Student: An aspartate on a loop of the bacterial ribonuclease P protein component marks the site for this antibody Fv.

Target: MTKTPLMLRAAKDFAALQHSDRSRSDRLLVARFVSNGLDRTRFGISTGRRVGGAVVRNRIRRRVREGLRALVPRFVPGWDVLLVVRPASSTASQAELAQALERLLHKGGALQGEGIPR

Starting design: VH: EVQLVESGGDLVKPGGSLKLSCAASGFTFSKYYMSWVRQTPDKRLEWVATIFNSGSSAYYPDTVKGRFTISRDNAKNTLYLQMSSLKSEDTAMYYCTRIDNKDKGPSFYYDYWGQGTSVTVSS VL: NIMMTQSPSSLAVSAGEKVTMNCKSSQSHLDDDFIKKYRAWYQQKPGQSPKLLIYWASTRASGVPDRFTGSGSGTDFTLTISSVQTEDLAVYYCHQSLNPILTTFGGGTKLEIK

How do they meet?

Tutor: Every structure and binding effect here is predicted, not measured. H: and L: mark the binder's heavy and light chains, target residues have no prefix, and numbering is sequential along each chain. The heavy chain covers Ser35 through that aspartate, Asp39, plus Pro77 and Trp79. The light chain meets Arg22, Val76, Gly108 and Gly109.

Student: Hypothetically, would H:F108W with L:F34L make binding worse or better?

Tutor: Far worse, by prediction. H:Phe108 in CDR-H3 rests against Ser35 and Trp79, and L:Phe34 in CDR-L1 against Arg22, Arg24 and Gly108. The variant cannot be placed reliably, so crowding by tryptophan or loss of a flat ring beside the arginines is only a guess.

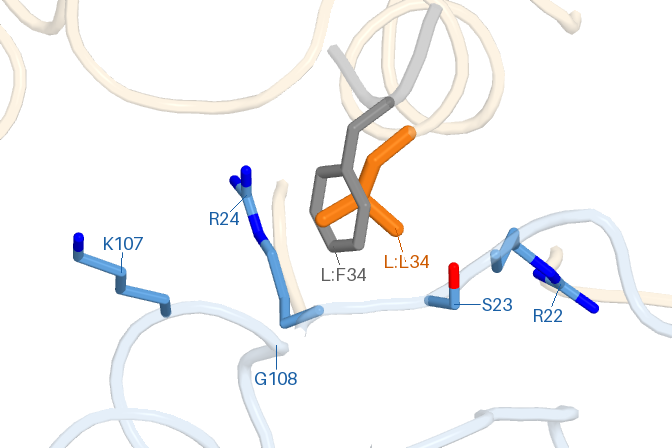
L:F34L is overlaid on the earlier pose near Arg22 and Arg24, with the old side chain gray, the new orange and the target blue. These views use one predicted model apiece and draw its polar contacts as dashes; a bond that most other predictions lack is treated as absent in the text.

Student: Is H:Y33R with H:N53G likely to strengthen binding?

Tutor: No, it is predicted to weaken it greatly, leaving no dependable pose. H:Tyr33 in CDR-H1 and H:Asn53 in CDR-H2 hydrogen-bond to the backbone of Leu38 and Gly37, respectively. Flexible arginine and side-chain-free glycine may hold that loop poorly.

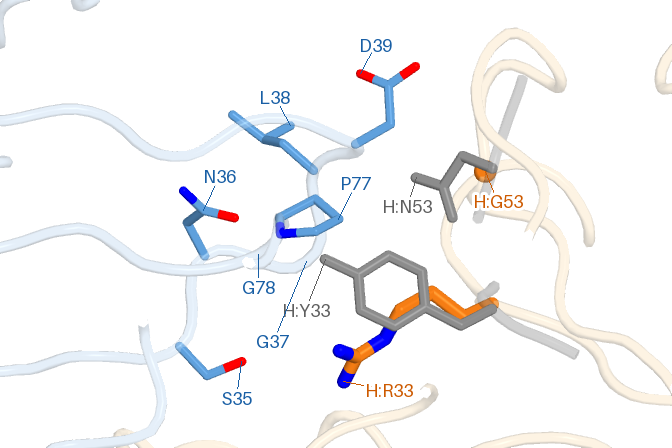
H:Y33R and H:N53G appear beside Gly37, Leu38 and Asp39.

Student: Does H:F52H with L:L98A weaken the interaction?

Tutor: Yes, severely in the model, and the new contacts are uncertain. H:Phe52 in CDR-H2 lies on Pro77, and L:Leu98 in CDR-L3 on Gly109. Both replacements offer less hydrophobic surface, which may loosen the fit.

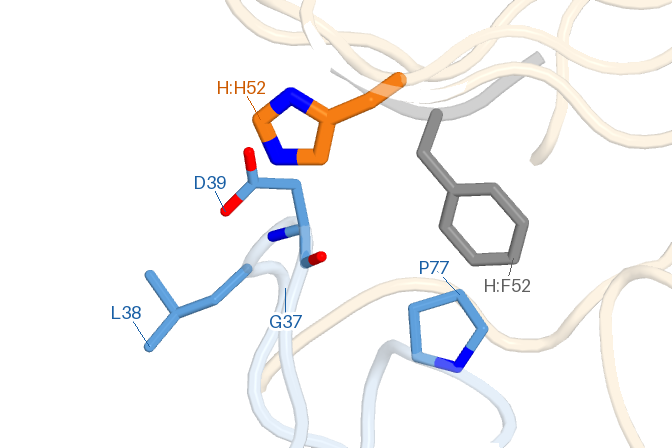
H:F52H is shown near Asp39 and Pro77.

Student: Would H:F52L with H:N53I be a step backward?

Tutor: Yes, predicted binding worsens. Leucine still reaches Pro77, and both new residues touch Asp39, but isoleucine cannot make asparagine's side-chain hydrogen bond to Gly37. That loss may matter, as may H:Tyr59 leaving Gln112 and L:Ile101 leaving Val76.

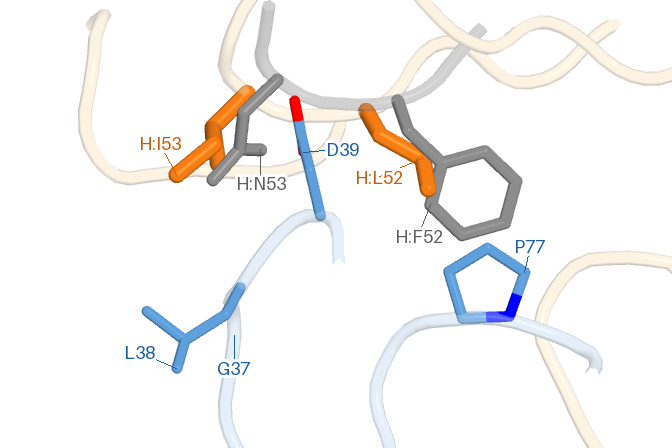
H:F52L and H:N53I are drawn with Gly37, Asp39 and Pro77.

Student: Will L:L98W with L:I101Y, both in CDR-L3, let the binder engage more strongly?

Tutor: No, much less strongly, as modelled. Tryptophan trades Gly109 for Arg22 and Gly108, while tyrosine keeps isoleucine's contact with Val76 but loses Gln112. L:Asn99 also comes off Val76. Despite new hydrogen bonds to Arg22 and Asp39, the large rings together may be too bulky here.

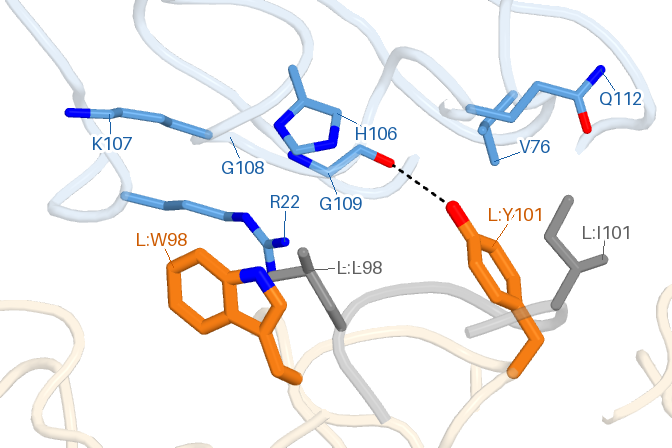
L:L98W and L:I101Y appear with Arg22, Val76, Gly108 and Gln112.

Student: Would H:F52A with L:F34Y make binding worse or better?

Tutor: Far worse in the prediction, with no trustworthy placement. Alanine removes the ring that covers Pro77, and tyrosine adds a hydroxyl near Arg22 and Arg24. The first is chemically more drastic, but either could be responsible.

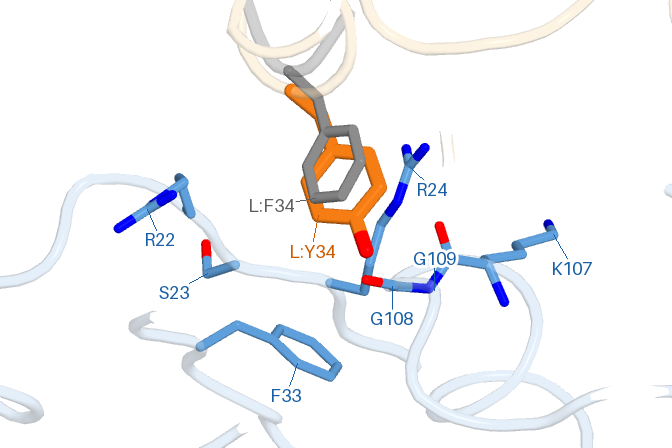
L:F34Y is overlaid on the earlier pose beside Arg22, Arg24 and Gly108.

Student: Is H:S54R with L:D31A likely to strengthen binding?

Tutor: No, expected binding falls sharply, and the pose is unresolved. H:Ser54 in CDR-H2 hydrogen-bonds to Asp39, while L:Asp31 in CDR-L1 only grazes Arg24. Arginine complements aspartate's charge but may not fit where serine does. Both replacements also make the binder more positive against an arginine-rich target.

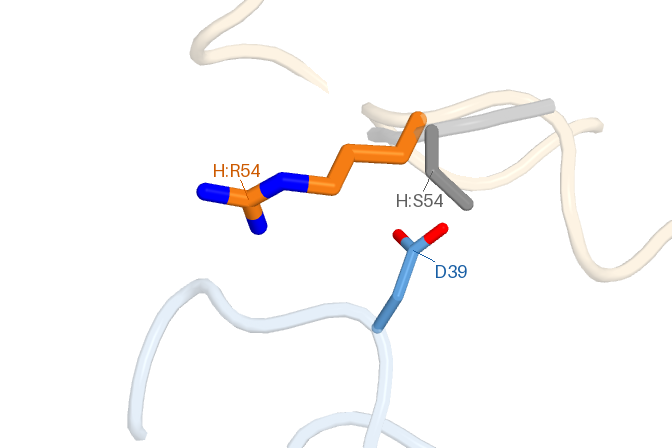
H:S54R is shown with Asp39.

Student: Does H:Y33D with L:F34L weaken the interaction?

Tutor: Yes, the computed interaction is far weaker, with no reliable structure. The variant gives up aromatic rings on Gly37 and Leu38 and on Arg22 and Arg24, and the smaller side chains probably cannot cover those surfaces.

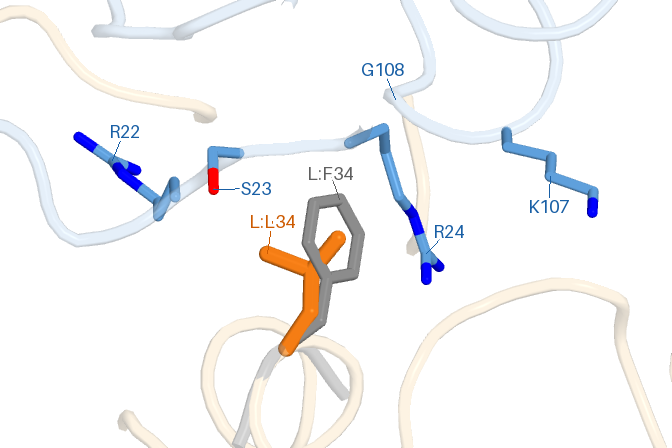
L:F34L is superimposed on the earlier pose near Arg22, Arg24 and Lys107.

Student: Would H:Y59R with L:P100A be a step backward?

Tutor: Yes, a large one by prediction, and the binder's position becomes doubtful. H:Tyr59 in CDR-H2 leans on Pro77 and Gln112, a fit arginine may not reproduce. L:Pro100 has no consistent target contact, though its rigidity could shape CDR-L3.

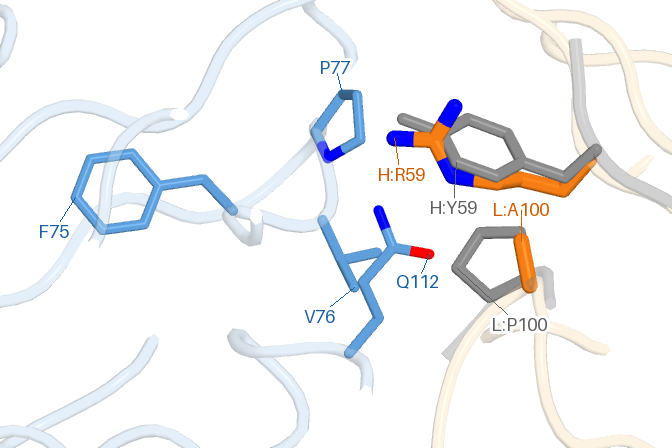
H:Y59R and L:P100A are overlaid on the earlier pose near Val76, Pro77 and Gln112.

Student: Will L:L98F with L:L102S let the binder engage more strongly?

Tutor: Yes, more strongly in the model, so this variant succeeds the start as the working design. Phenylalanine keeps Gly109, adds Gly108 and bonds through its backbone to Arg22. Glycines leave the target's main chain exposed, which may suit a flat ring. L:Asp32 gains a salt bridge to Arg24, while L:Lys37 leaves Arg22. Neither L:Leu102 nor L:Ser102 in CDR-L3 steadily touches the target, but an indirect contribution is possible.

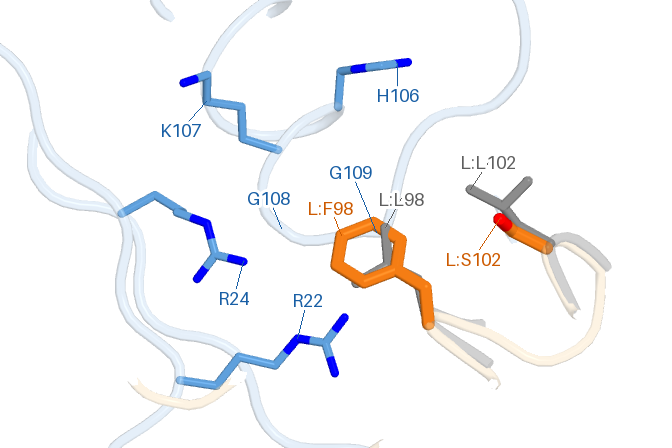
L:L98F and L:L102S are drawn with Arg22, Gly108 and Gly109.

Student: Hypothetically, would L:K37Y with L:N99V be worse or better?

Tutor: Predicted binding is far worse than the working design's, with no credible pose. L:Lys37 in CDR-L1 forms a salt bridge with Asp21, and L:Asn99 in CDR-L3 hydrogen-bonds to Gly109's backbone. Tyrosine lacks the charge and valine the amide, which plausibly explains the drop.

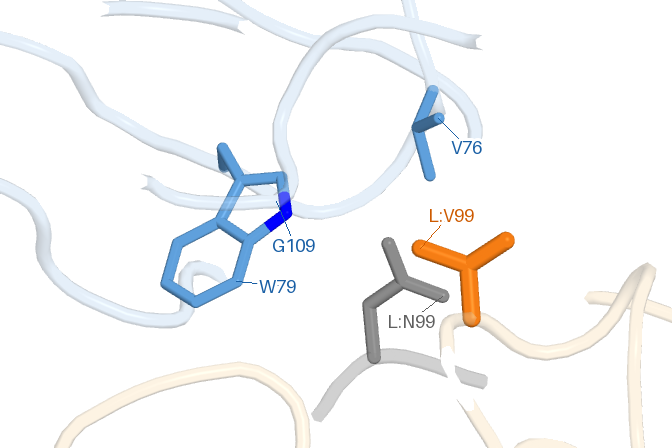
L:N99V appears with Val76, Trp79 and Gly109.

Student: Is L:N99I with L:I101L likely to strengthen binding?

Tutor: No, it is expected to weaken it badly, and the arrangement is unclear. Isoleucine also lacks the amide that bonds to Gly109. Leucine stays hydrophobic but branches differently from L:Ile101, perhaps disturbing the fit on Val76 and Gln112.

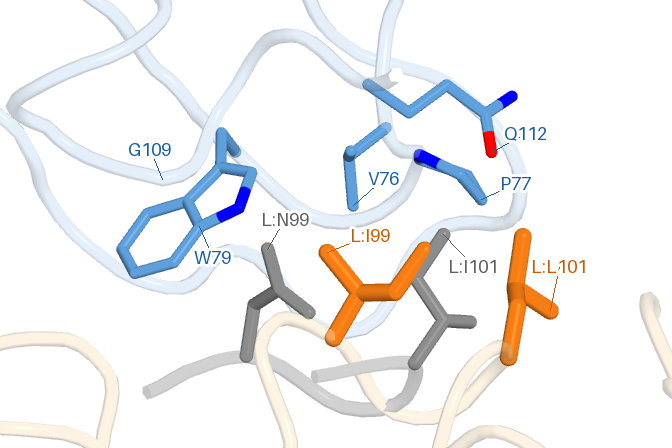
L:N99I and L:I101L are shown near Val76, Gly109 and Gln112.

Student: Does H:Y33L with H:Y59S weaken the interaction?

Tutor: Yes, greatly, according to a prediction that settles on no pose. Leucine cannot supply tyrosine's hydrogen bond to Leu38, and serine is probably too short to span Pro77 and Gln112.

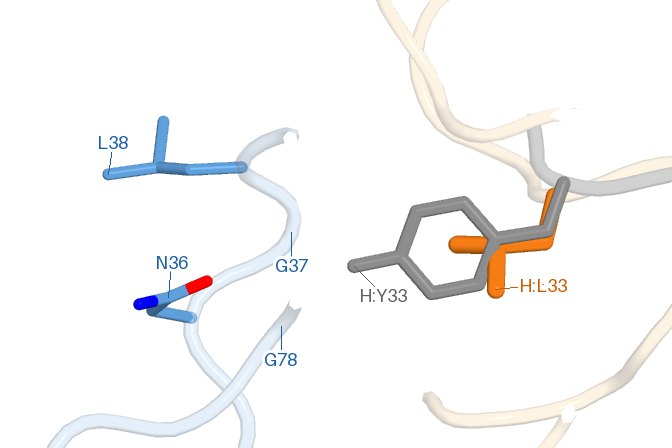
H:Y33L is drawn beside Gly37 and Leu38.

Student: Would H:N53T with H:N101P be a step backward?

Tutor: No, a predicted step forward, and both join the working design. H:Asn101 in CDR-H3 only brushes Gly37, whereas proline sits against it, and the backbones of H:Pro101 and H:Asp103 bond to Ser35. Proline may steady this loop. Threonine loses asparagine's bonds to Gly37 and Asp39, and the Arg24 salt bridge disappears, so the contacts point toward proline without isolating its effect.

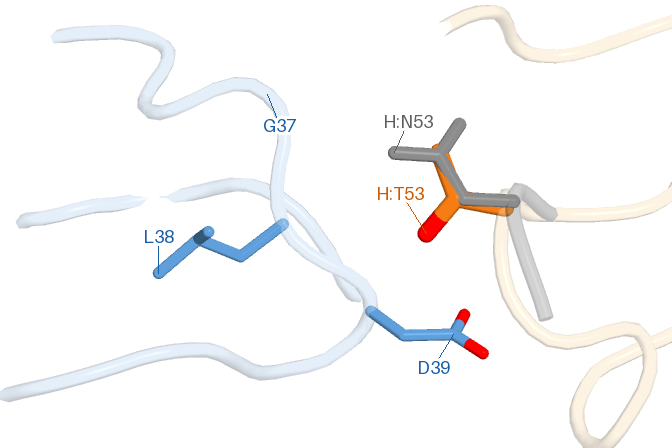
H:N53T is shown beside Gly37, Leu38 and Asp39.

Student: Will H:P106V with L:F98L let the binder engage more strongly?

Tutor: Yes, more strongly as computed, and the working design takes both. H:Pro106 in CDR-H3 has no lasting contact, but valine lies against Arg22 and bonds to it through the backbone, perhaps because removing proline frees the main chain. The restored leucine gives up Gly108 but keeps Gly109 and the Arg22 bond. Elsewhere, H:Thr53 bonds to Gly37, and H:Gly55 and H:Ser56 to Asp39, although H:Tyr33 loses its packing against Leu38 and H:Asp103 its bond to Ser35.

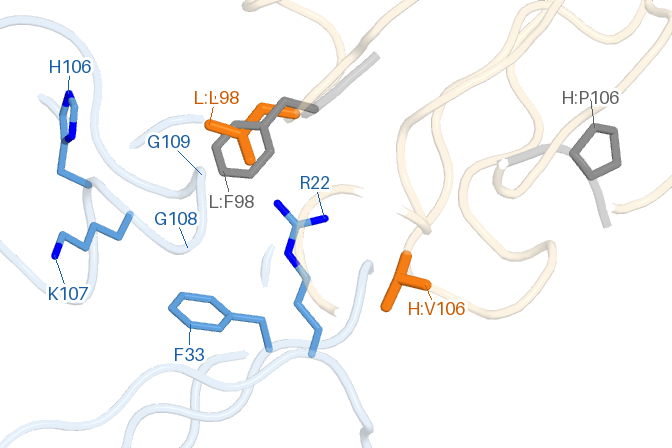
H:P106V and L:F98L appear with Arg22, Gly108 and Gly109.

Student: Would H:K102G with H:D103Y, in CDR-H3, make binding worse or better?

Tutor: Worse, by prediction. H:Lys102 rests on Asn36, whereas glycine merely skims Ser35, and neither H:Asp103 nor the tyrosine holds the target. Backbone bonds from H:Val106 to Arg22 and H:Ser57 to Asp39 vanish, possibly because a looser loop shifts the binder.

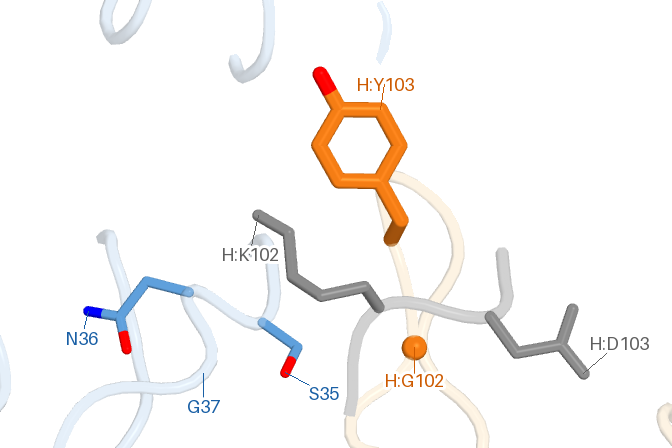
H:K102G and H:D103Y are drawn with Ser35, Asn36 and Gly37.

Student: Which design is best overall?

Tutor: The working design carrying H:N53T, H:N101P, H:P106V and L:L102S. It is predicted to bind far better than the start, and its interface is modelled with confidence.

Final design: VH: EVQLVESGGDLVKPGGSLKLSCAASGFTFSKYYMSWVRQTPDKRLEWVATIFTSGSSAYYPDTVKGRFTISRDNAKNTLYLQMSSLKSEDTAMYYCTRIDPKDKGVSFYYDYWGQGTSVTVSS VL: NIMMTQSPSSLAVSAGEKVTMNCKSSQSHLDDDFIKKYRAWYQQKPGQSPKLLIYWASTRASGVPDRFTGSGSGTDFTLTISSVQTEDLAVYYCHQSLNPISTTFGGGTKLEIK

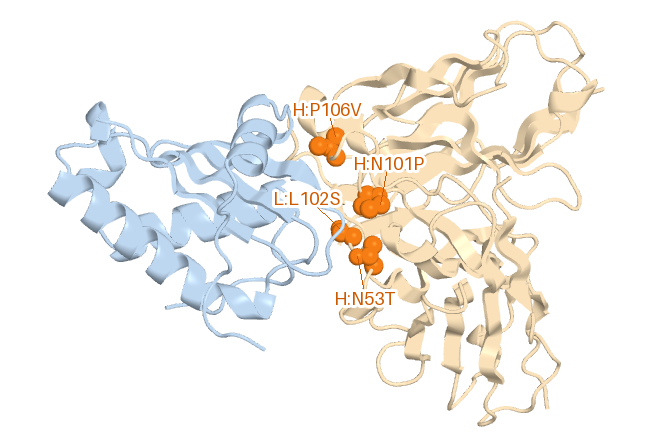
The whole final complex shows the target in pale blue and the binder in pale orange, with side chains that differ from the start as orange spheres.

Student: What does this target want from a binder?

Tutor: The predictions favor small residues from H:Thr53 through H:Ser57, surrounding Asp39 with backbone and hydroxyl hydrogen bonds. They favor aromatic rings around them: H:Tyr33 on Gly37, H:Phe52 and H:Tyr59 on Pro77, H:Phe108 on Trp79, and L:Phe34 and L:Tyr38 on Arg22. Compact nonpolar side chains suit H:Pro101 at Gly37, H:Val106 at Arg22 and L:Ile101 at Val76, with leucine or phenylalanine at L:98. L:Lys37 supplies a charge for Asp21, and L:Asn99 an amide for Gly109.

They disfavor stripping those rings or polar partners, putting arginine beside Asp39, and overloading CDR-L3 with bulk. Because the replacements come in pairs, each single-position preference remains an inference.